A minibinder for a phage neck protein

One isoleucine stood out on the target, a neck protein from unclassified Caudoviricetes: side chains from two helices of a 70-residue minibinder converged on it. All structures and outcomes described here were computed, and none was tested by experiment.

Target: MGYKEDIAAAKLQIENVTNETIIDVTLRIHATLVSNPPVGTPIDFGWASANWFINVGSPTTGNGGQLDADNPAAVGAREGQQASSVARFVTGYDYTNGQTVHIGNNVPYINRLNNGWSDQAPAGFVDDATQEAVTAINATGTMKI

Starting binder: SNEAKLSMQLGKMIVKQLTEMIVDLSPSIRKELKKKLAKLAERGPTTLKEYEDFVQSAAEILVEINKNQN

Folding the sequences together gives this model.
């Protein structure tokens, strides 16, 4: 096995680690956002928390046709759509495509929640979720999917 | 910008994972690997092209370290 082949094998390994790291940090941020407040999204009937979607290359569009829902069946259906977006991301993401990963929420009041309008969570809880994911990976390594 | 900060953190996270994935290194070789990769991550790659260069340089370090251990 020559030097050129050894370099190619090492690059493949590092590319896999890079891709896994991006997926892991994305999944940690998403998991924090959907967790219970005060770390995660404020909960009334769970609609805002059910609307965190992961998309690649383009931002999330729409909110399932509802601006808010106090119906458990509608929240549950939206949670299923959210979980599908996460599953598609995990199986299909390839960082070498150069596409941006979007964790998005189109609920009209989401920015007000992130500004501390709910007593359940502090202003900036969305930004805090990013920092928590970075800290966790640096302390404990990549979480297996 | 926030994008630049996250990208620099990503490089450091990759260095952490690479260093931890190689279990058969002597302590002195592991310290050398960690030092070389950390210096590489200080560049703070933020674009796809910069990450391609980061990957090439990290691969060269891993191959060199593997040769020195053998």
């Amino acid at each position: 096995m020559g030097y050129k082949e050894d370099i190619a094998a090492a690059k493949l390994q590092i590319e896999n680690v890079t891709n896994e790291t991006i997926i892991d940090v994305t999944l940690r941020i998403h998991a924090t956002l959907v967790s219970n407040p005060p770390v995660g999204t404020p909960i009334d009937f769970g609609w805002a928390s059910a609307n965190w979607f992961i998309n690649v290359g383009s931002p999330t569009t729409g909110n399932g046709g509802q601006l808010d829902a106090d119906n458990p069946a509608a929240v549950g259906a939206r949670e299923g759509q959210q979980a599908s977006s996460v599953a598609r991301f995990v199986t299909g993401y390839d960082y070498t495509n150069g596409q941006t990963v979007h964790i998005g929420n189109n609920v009209p009041y989401i920015n007000r929640l992130n500004n501390g309008w709910s007593d359940q969570a502090p202003a900036g809880f969305v930004d805090d979720a990013t920092q928590e994911a970075v800290t966790a990976i640096n302390a404990t390594g990549t979480m297996k999917i | 910008s926030n994008e630049a900060k996250l990208s620099m953190q990503l490089g450091k996270m990759i260095v952490k994972q690479l260093t931890e994935m190689i279990v058969d290194l002597s302590p002195s070789i592991r310290k050398e690997l960690k030092k070389k990769l950390a210096k590489l991550a200080e560049r703070g790659p933020t674009t796809l092209k910069e990450y391609e260069d980061f990957v090439q340089s990290a691969a060269e370090i891993l191959v060199e370290i593997n040769k020195n251990q053998n």

That residue, target Ile14, lay in a largely nonpolar site covered by the binder's first and third helices. Every mutation was made in the binder, and each mutant was built from and compared with the incumbent, the best design up to that point.

1. Isoleucine 14 was changed to threonine, leucine 18 to phenylalanine and glutamate 60 to aspartate. Binder Ile14 had touched target Thr18 and Thr21, Leu18 target Ile14 and Val17, and Glu60 target Ile7. The mutant was predicted to associate far less readily than the incumbent. It could not be placed reliably, so lost nonpolar contact and crowding by the ring remained conjectures.

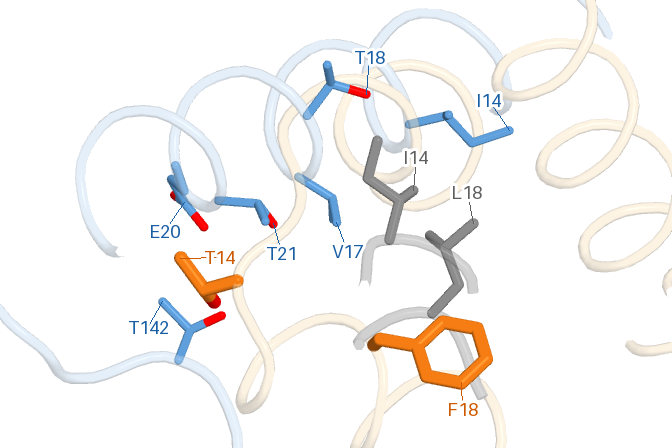
Leucine 18 to phenylalanine and isoleucine 14 to threonine, overlaid on the earlier pose, with old side chains gray, new ones orange, and target residues, including Ile14, Val17 and Thr21, blue. Dashes in these pictures mark polar contacts in a single prediction; only those that persist from model to model count as bonds in the text.

2. Methionine 21 was changed to isoleucine, glutamine 56 to tyrosine and alanine 59 to tryptophan. Met21 had touched target Val17, Gln56 had hydrogen-bonded to target Lys11, and Ala59 had nestled among target Ile7, Ala10 and Lys11. Predicted binding strength shrank sharply. No dependable pose emerged; an indole ring may have overfilled the space that held a methyl group.

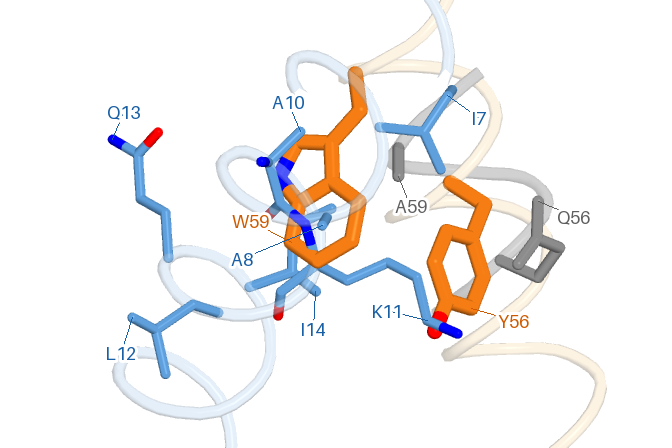
Alanine 59 to tryptophan and glutamine 56 to tyrosine, overlaid on the earlier pose beside target Ile7, Ala10 and Lys11.

3. Glutamine 17 went to asparagine, glutamate 20 to aspartate and leucine 62 to isoleucine. Gln17 had touched target Gly141 and hydrogen-bonded to Thr142, Glu20 had grazed target Gly141, and Leu62 had met target Ile14. The modelled complex was about as stable as before, and the incumbent stayed. Asn17 hydrogen-bonded to target Thr21, Asp20 grazed target Thr142, and Ile62 still met target Ile14. One polar contact perhaps substituted for another.

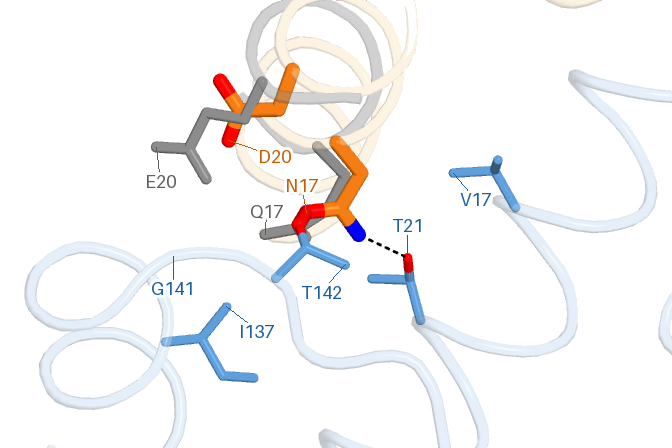
Glutamine 17 to asparagine and glutamate 20 to aspartate, near target Thr21, Gly141 and Thr142.

4. Lysine 12 was changed to glutamine, leucine 18 to alanine and glutamate 60 to glycine. Lys12 had lacked a regular partner, whereas Leu18 had covered target Ile14 and Val17, and Glu60 target Ile7. The prediction was a setback, with the binder's placement uncertain. Alanine may have removed useful packing, and glycine may have loosened the third helix.

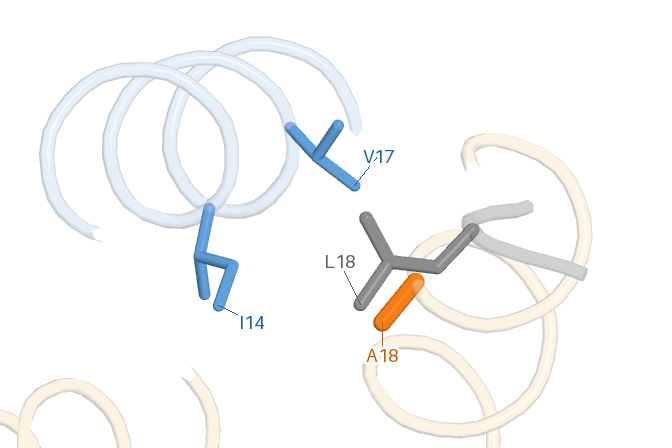
Leucine 18 to alanine, beside target Ile14 and Val17.

5. Glutamine 56 was changed to tryptophan, alanine 59 to arginine and valine 63 to tyrosine. The original residues had lined the target helix from Tyr3 to Lys11. This mutant was computed to bind far more weakly than the incumbent. Its pose was unresolved, but three enlarged side chains probably kept the helices apart.

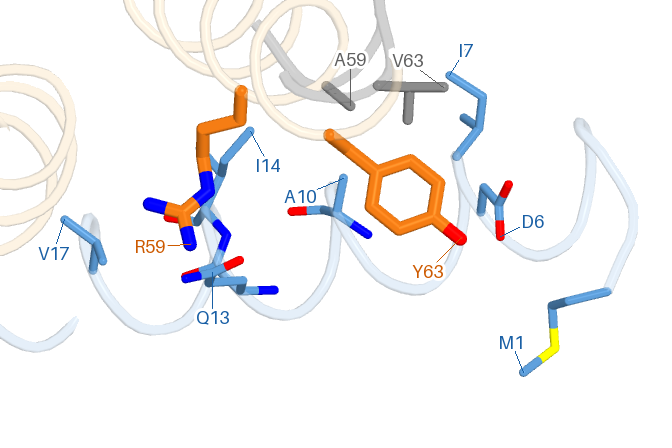
Valine 63 to tyrosine and alanine 59 to arginine, overlaid on the earlier pose near target Asp6, Ile7 and Ala10.

6. Glutamine 9 went to methionine, lysine 16 to arginine and glutamate 60 to isoleucine. They had contacted target Val134, Asn138 and Ile7, respectively. The combination was predicted to be favorable for binding and became the incumbent. Arg16 preserved a hydrogen bond to the backbone of target Asn138, Ile60 rested on target Ile7, and Met9 found no consistent partner. Binder Leu48 and Tyr51 also reached target Tyr95. A nonpolar neighbor plausibly suited target Ile7 better than a carboxylate, although no mutation was tested alone.

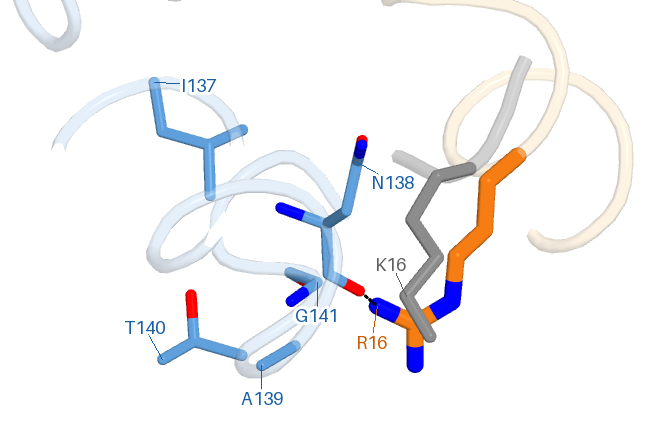
Lysine 16 to arginine, beside target Ile137, Asn138 and Gly141.

7. Isoleucine 14 was changed to asparagine, glutamate 20 to tryptophan and alanine 59 to aspartate. Binder Ile14 had touched target Val17 and Thr21, Ala59 target Ala10 and Lys11, and Glu20 nothing consistently. The mutant was expected to associate much less readily. No trustworthy pose was found; the cost of stripping water from polar groups at 14 and 59 was one possible cause.

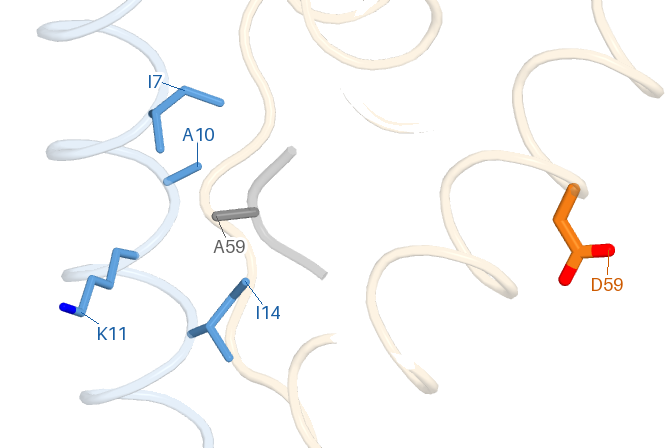
Alanine 59 to aspartate, overlaid on the earlier pose among target Ile7, Ala10 and Lys11.

8. Arginine 16, which had lain against target Asn138 and hydrogen-bonded to its backbone, was changed to tyrosine. Computed binding strength fell steeply. Tyr16 kept both interactions, although binder Ile14 lost target Thr21. The local contacts did not explain the fall; a flexible cation may better suit the carbonyls at the end of this target helix.

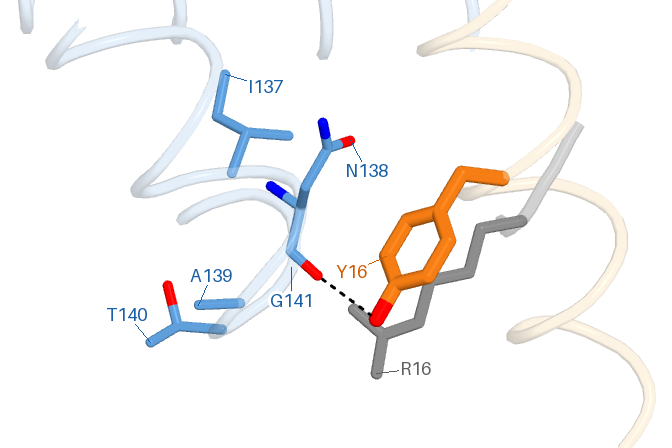
Arginine 16 to tyrosine, beside target Ile137, Asn138 and Gly141.

9. Isoleucine 14 went to glutamine, leucine 48 to histidine and valine 63 to tryptophan. Binder Ile14 had met target Val17 and Thr21, Leu48 target Tyr95 and Thr96, and Val63 target Tyr3, Asp6 and Ile7. The mutations were predicted to destabilize the complex severely. Without a reliable pose, added polarity and added bulk were both plausible causes.

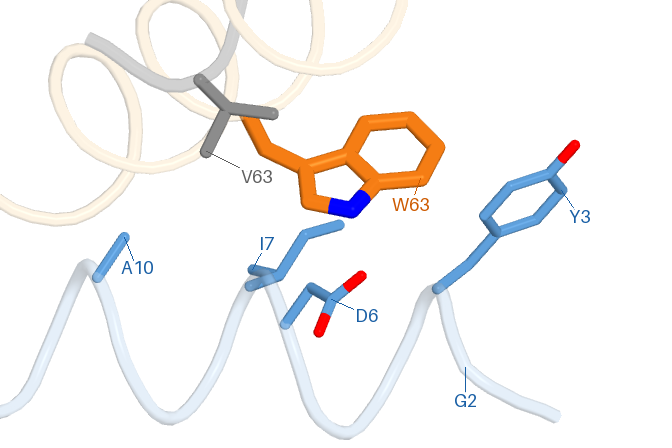
Valine 63 to tryptophan, near target Tyr3, Asp6 and Ile7.

10. Isoleucine 14 was changed to valine, leucine 18 to methionine and glutamine 56 to aspartate. Binder Ile14 had touched target Val17 and Thr21, and Leu18 target Ile14, while Gln56 had brushed target Ile7 and Lys11. This was a large predicted setback. Yet Val14 met target Val17 and Thr18, Met18 retained target Ile14, and Asp56 formed a salt bridge with target Lys11. These contacts offered no clear explanation.

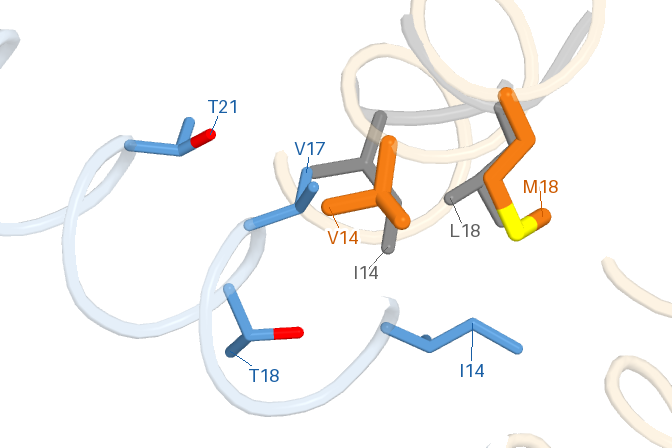
Isoleucine 14 to valine and leucine 18 to methionine, against target Ile14, Val17 and Thr18.

11. Glutamine 17, by then resting on target Val17, was changed to arginine. The mutant was computed to bind more strongly than the incumbent and replaced it. Arg17 lay along target Val17 and Thr21, hydrogen-bonded to the latter and formed a salt bridge with target Asp24. Its length apparently allowed both packing and charge pairing.

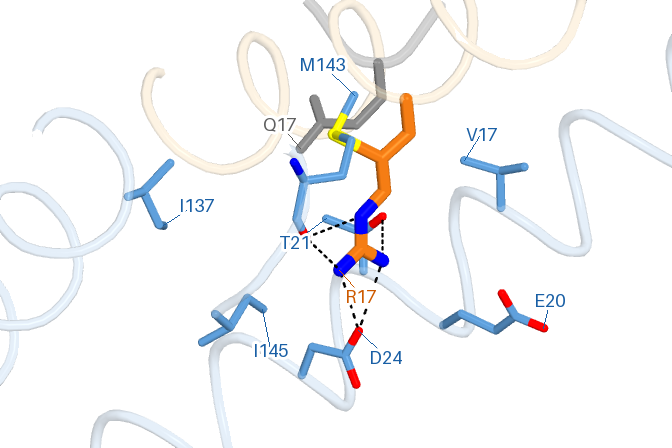
Glutamine 17 to arginine, near target Val17, Thr21 and Asp24.

12. Glutamate 52, which had made no lasting target contact, was changed to methionine. The mutation was predicted to be strongly unfavorable for binding. Met52 only skimmed target Glu15, Tyr95 and Thr96, while distant binder Met9 lost target Val25, Ala133 and Ile137. Other contacts were gained, so the cause remained obscure and was possibly indirect.

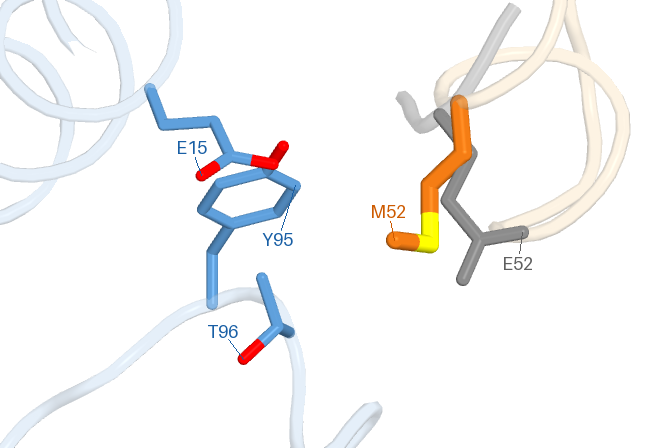
Glutamate 52 to methionine, near target Glu15, Tyr95 and Thr96.

13. Arginine 17, glutamine 56 and isoleucine 60 were each changed to glutamate. Their target partners had included Asp24, Lys11 and Ile7, respectively. The mutant was predicted to associate far less readily. Glu17 kept only target Val17, Glu56 paired with target Lys11, and Glu60 still touched target Ile7. Charge reversal near target Asp24 may have contributed, and the new salt bridge evidently did not compensate.

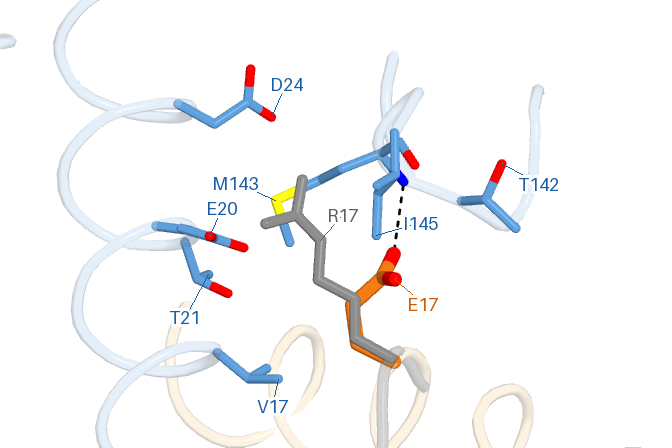
Arginine 17 to glutamate, near target Val17, Glu20 and Asp24.

14. Isoleucine 14 went to leucine, glutamate 52 to methionine and asparagine 66 to leucine. Only the isoleucine had held regular partners, target Thr18 and Thr21. Predicted binding strength persisted at about the same level, and the incumbent stayed. Leu14 added target Val17, Met52 grazed target Thr96, and Leu66 remained unengaged. The earlier penalty for Met52 thus seemed to depend on context.

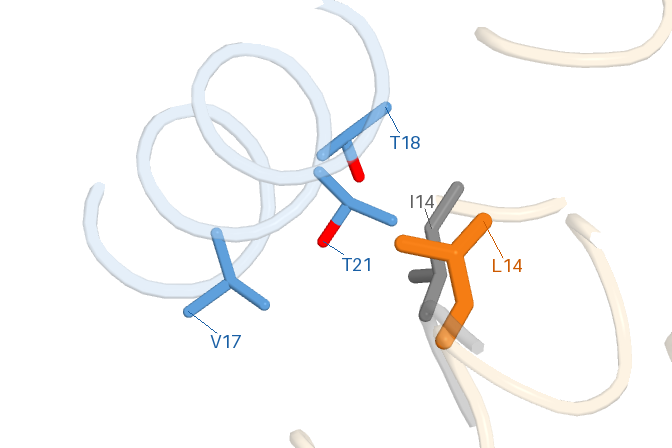
Isoleucine 14 to leucine, against target Val17, Thr18 and Thr21.

15. Valine 63, which had touched target Tyr3, Asp6 and Ile7, was changed to alanine. The mutation destabilized the modelled complex. Ala63 retained target Asp6 and Ile7 but no longer reached Tyr3, which suggested that the lost packing mattered in this pose.

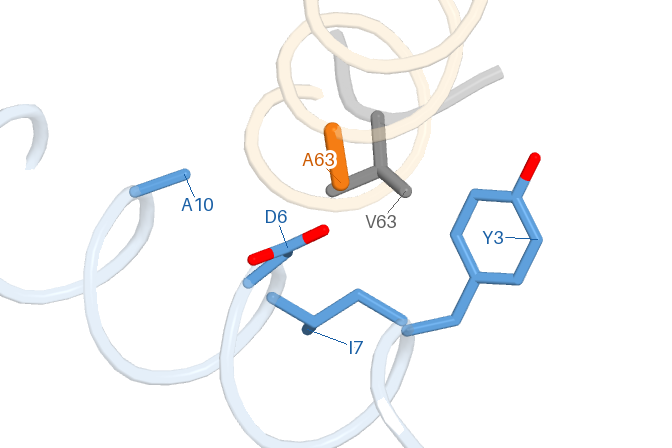
Valine 63 to alanine, beside target Tyr3, Asp6 and Ile7.

16. Serine 7 was changed to tyrosine, isoleucine 14 to leucine and valine 63 to alanine. Ser7 had lacked a stable partner; binder Ile14 had touched target Thr18 and Thr21, and Val63 target Tyr3, Asp6 and Ile7. The mutant was a predicted improvement and became the incumbent. The binder shifted: Leu14 met target Ile14 and Met143, and binder Glu3 hydrogen-bonded to target Thr100. Tyr7 found no steady partner, and Ala63 kept target Asp6 and Ile7. Since Ala63 alone had hurt, the gain probably reflected the combination and its altered seating.

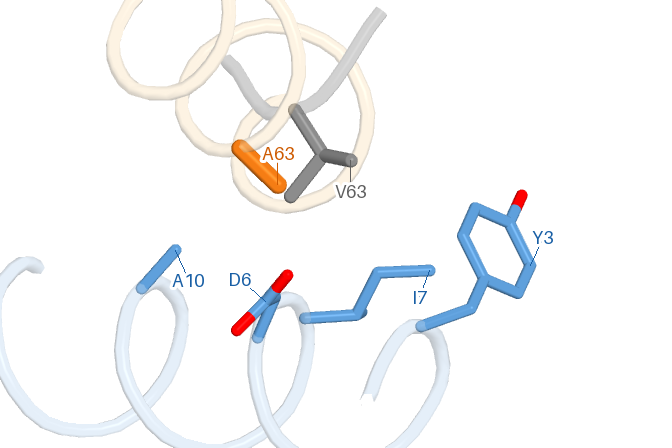
Valine 63 to alanine, with target Tyr3, Asp6, Ile7 and Ala10.

17. Leucine 10 went to phenylalanine, leucine 14 to glutamate and arginine 16 to glutamate. Leu10 had touched target Thr18, Thr21, Ile22 and Met143, Leu14 target Ile14 and Met143, and Arg16 target Asn138, Gly141 and Thr142. This mutant was computed to bind far more weakly. In a shifted pose, Phe10 merely brushed target Thr18, Glu14 kept target Ile14, and Glu16 disengaged. Lost nonpolar packing and lost backbone hydrogen bonds probably both contributed.

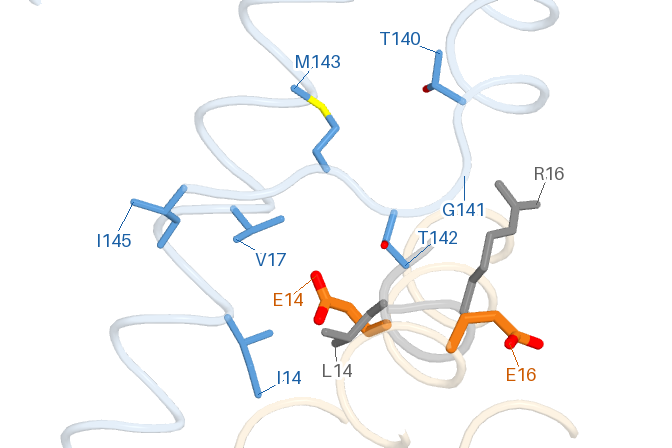
Arginine 16 to glutamate and leucine 14 to glutamate, near target Ile14, Gly141, Thr142 and Met143.

The best design was mutant 16, which also inherited the mutations of mutants 6 and 11. With Tyr7, Met9, Leu14, Arg16, Arg17, Ile60 and Ala63, it was predicted to bind far better than the start, through a confidently modelled interface.

Final binder: SNEAKLYMMLGKMLVRRLTEMIVDLSPSIRKELKKKLAKLAERGPTTLKEYEDFVQSAAIILAEINKNQN

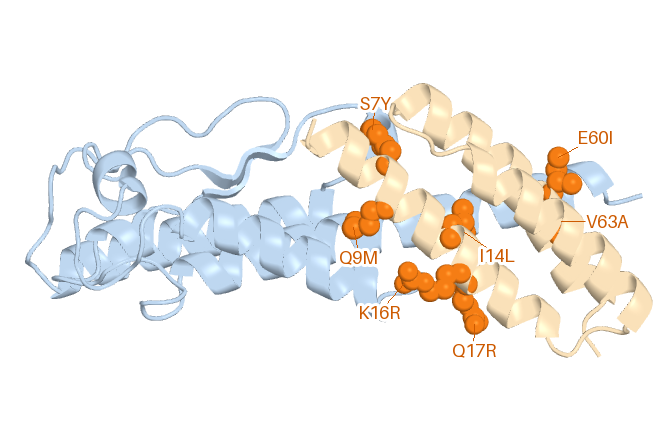
The final complex, with the target pale blue, the binder pale orange, and side chains that differ from the start as orange spheres.

The predictions favored a nonpolar center. Binder Leu10, Met13 and Leu14 covered the region around target Thr21 and Met143, while binder Val55 and Leu62 joined Leu14 on target Ile14. At the edge, binder Leu48, Tyr51 and Glu52 gathered around target Tyr95. Along target Ile7 and Ala10, the preferred binder had alanine at 59, isoleucine at 60 and a small residue at 63, valine or alanine according to context.

Long cations were favored at binder positions 16 and 17. In the final pose, Arg16 hydrogen-bonded to the backbone of target Asn138 and Gly141, and Arg17 to that of target Ile145, having left Asp24. The predictions disfavored tyrosine at 16 and, on its own, methionine at 52. From combined mutations only, they also argued against acids at 16 or 17, polar residues at 14, replacement of Leu18 or Gln56, bulk or charge at 59, and aromatic rings at 63.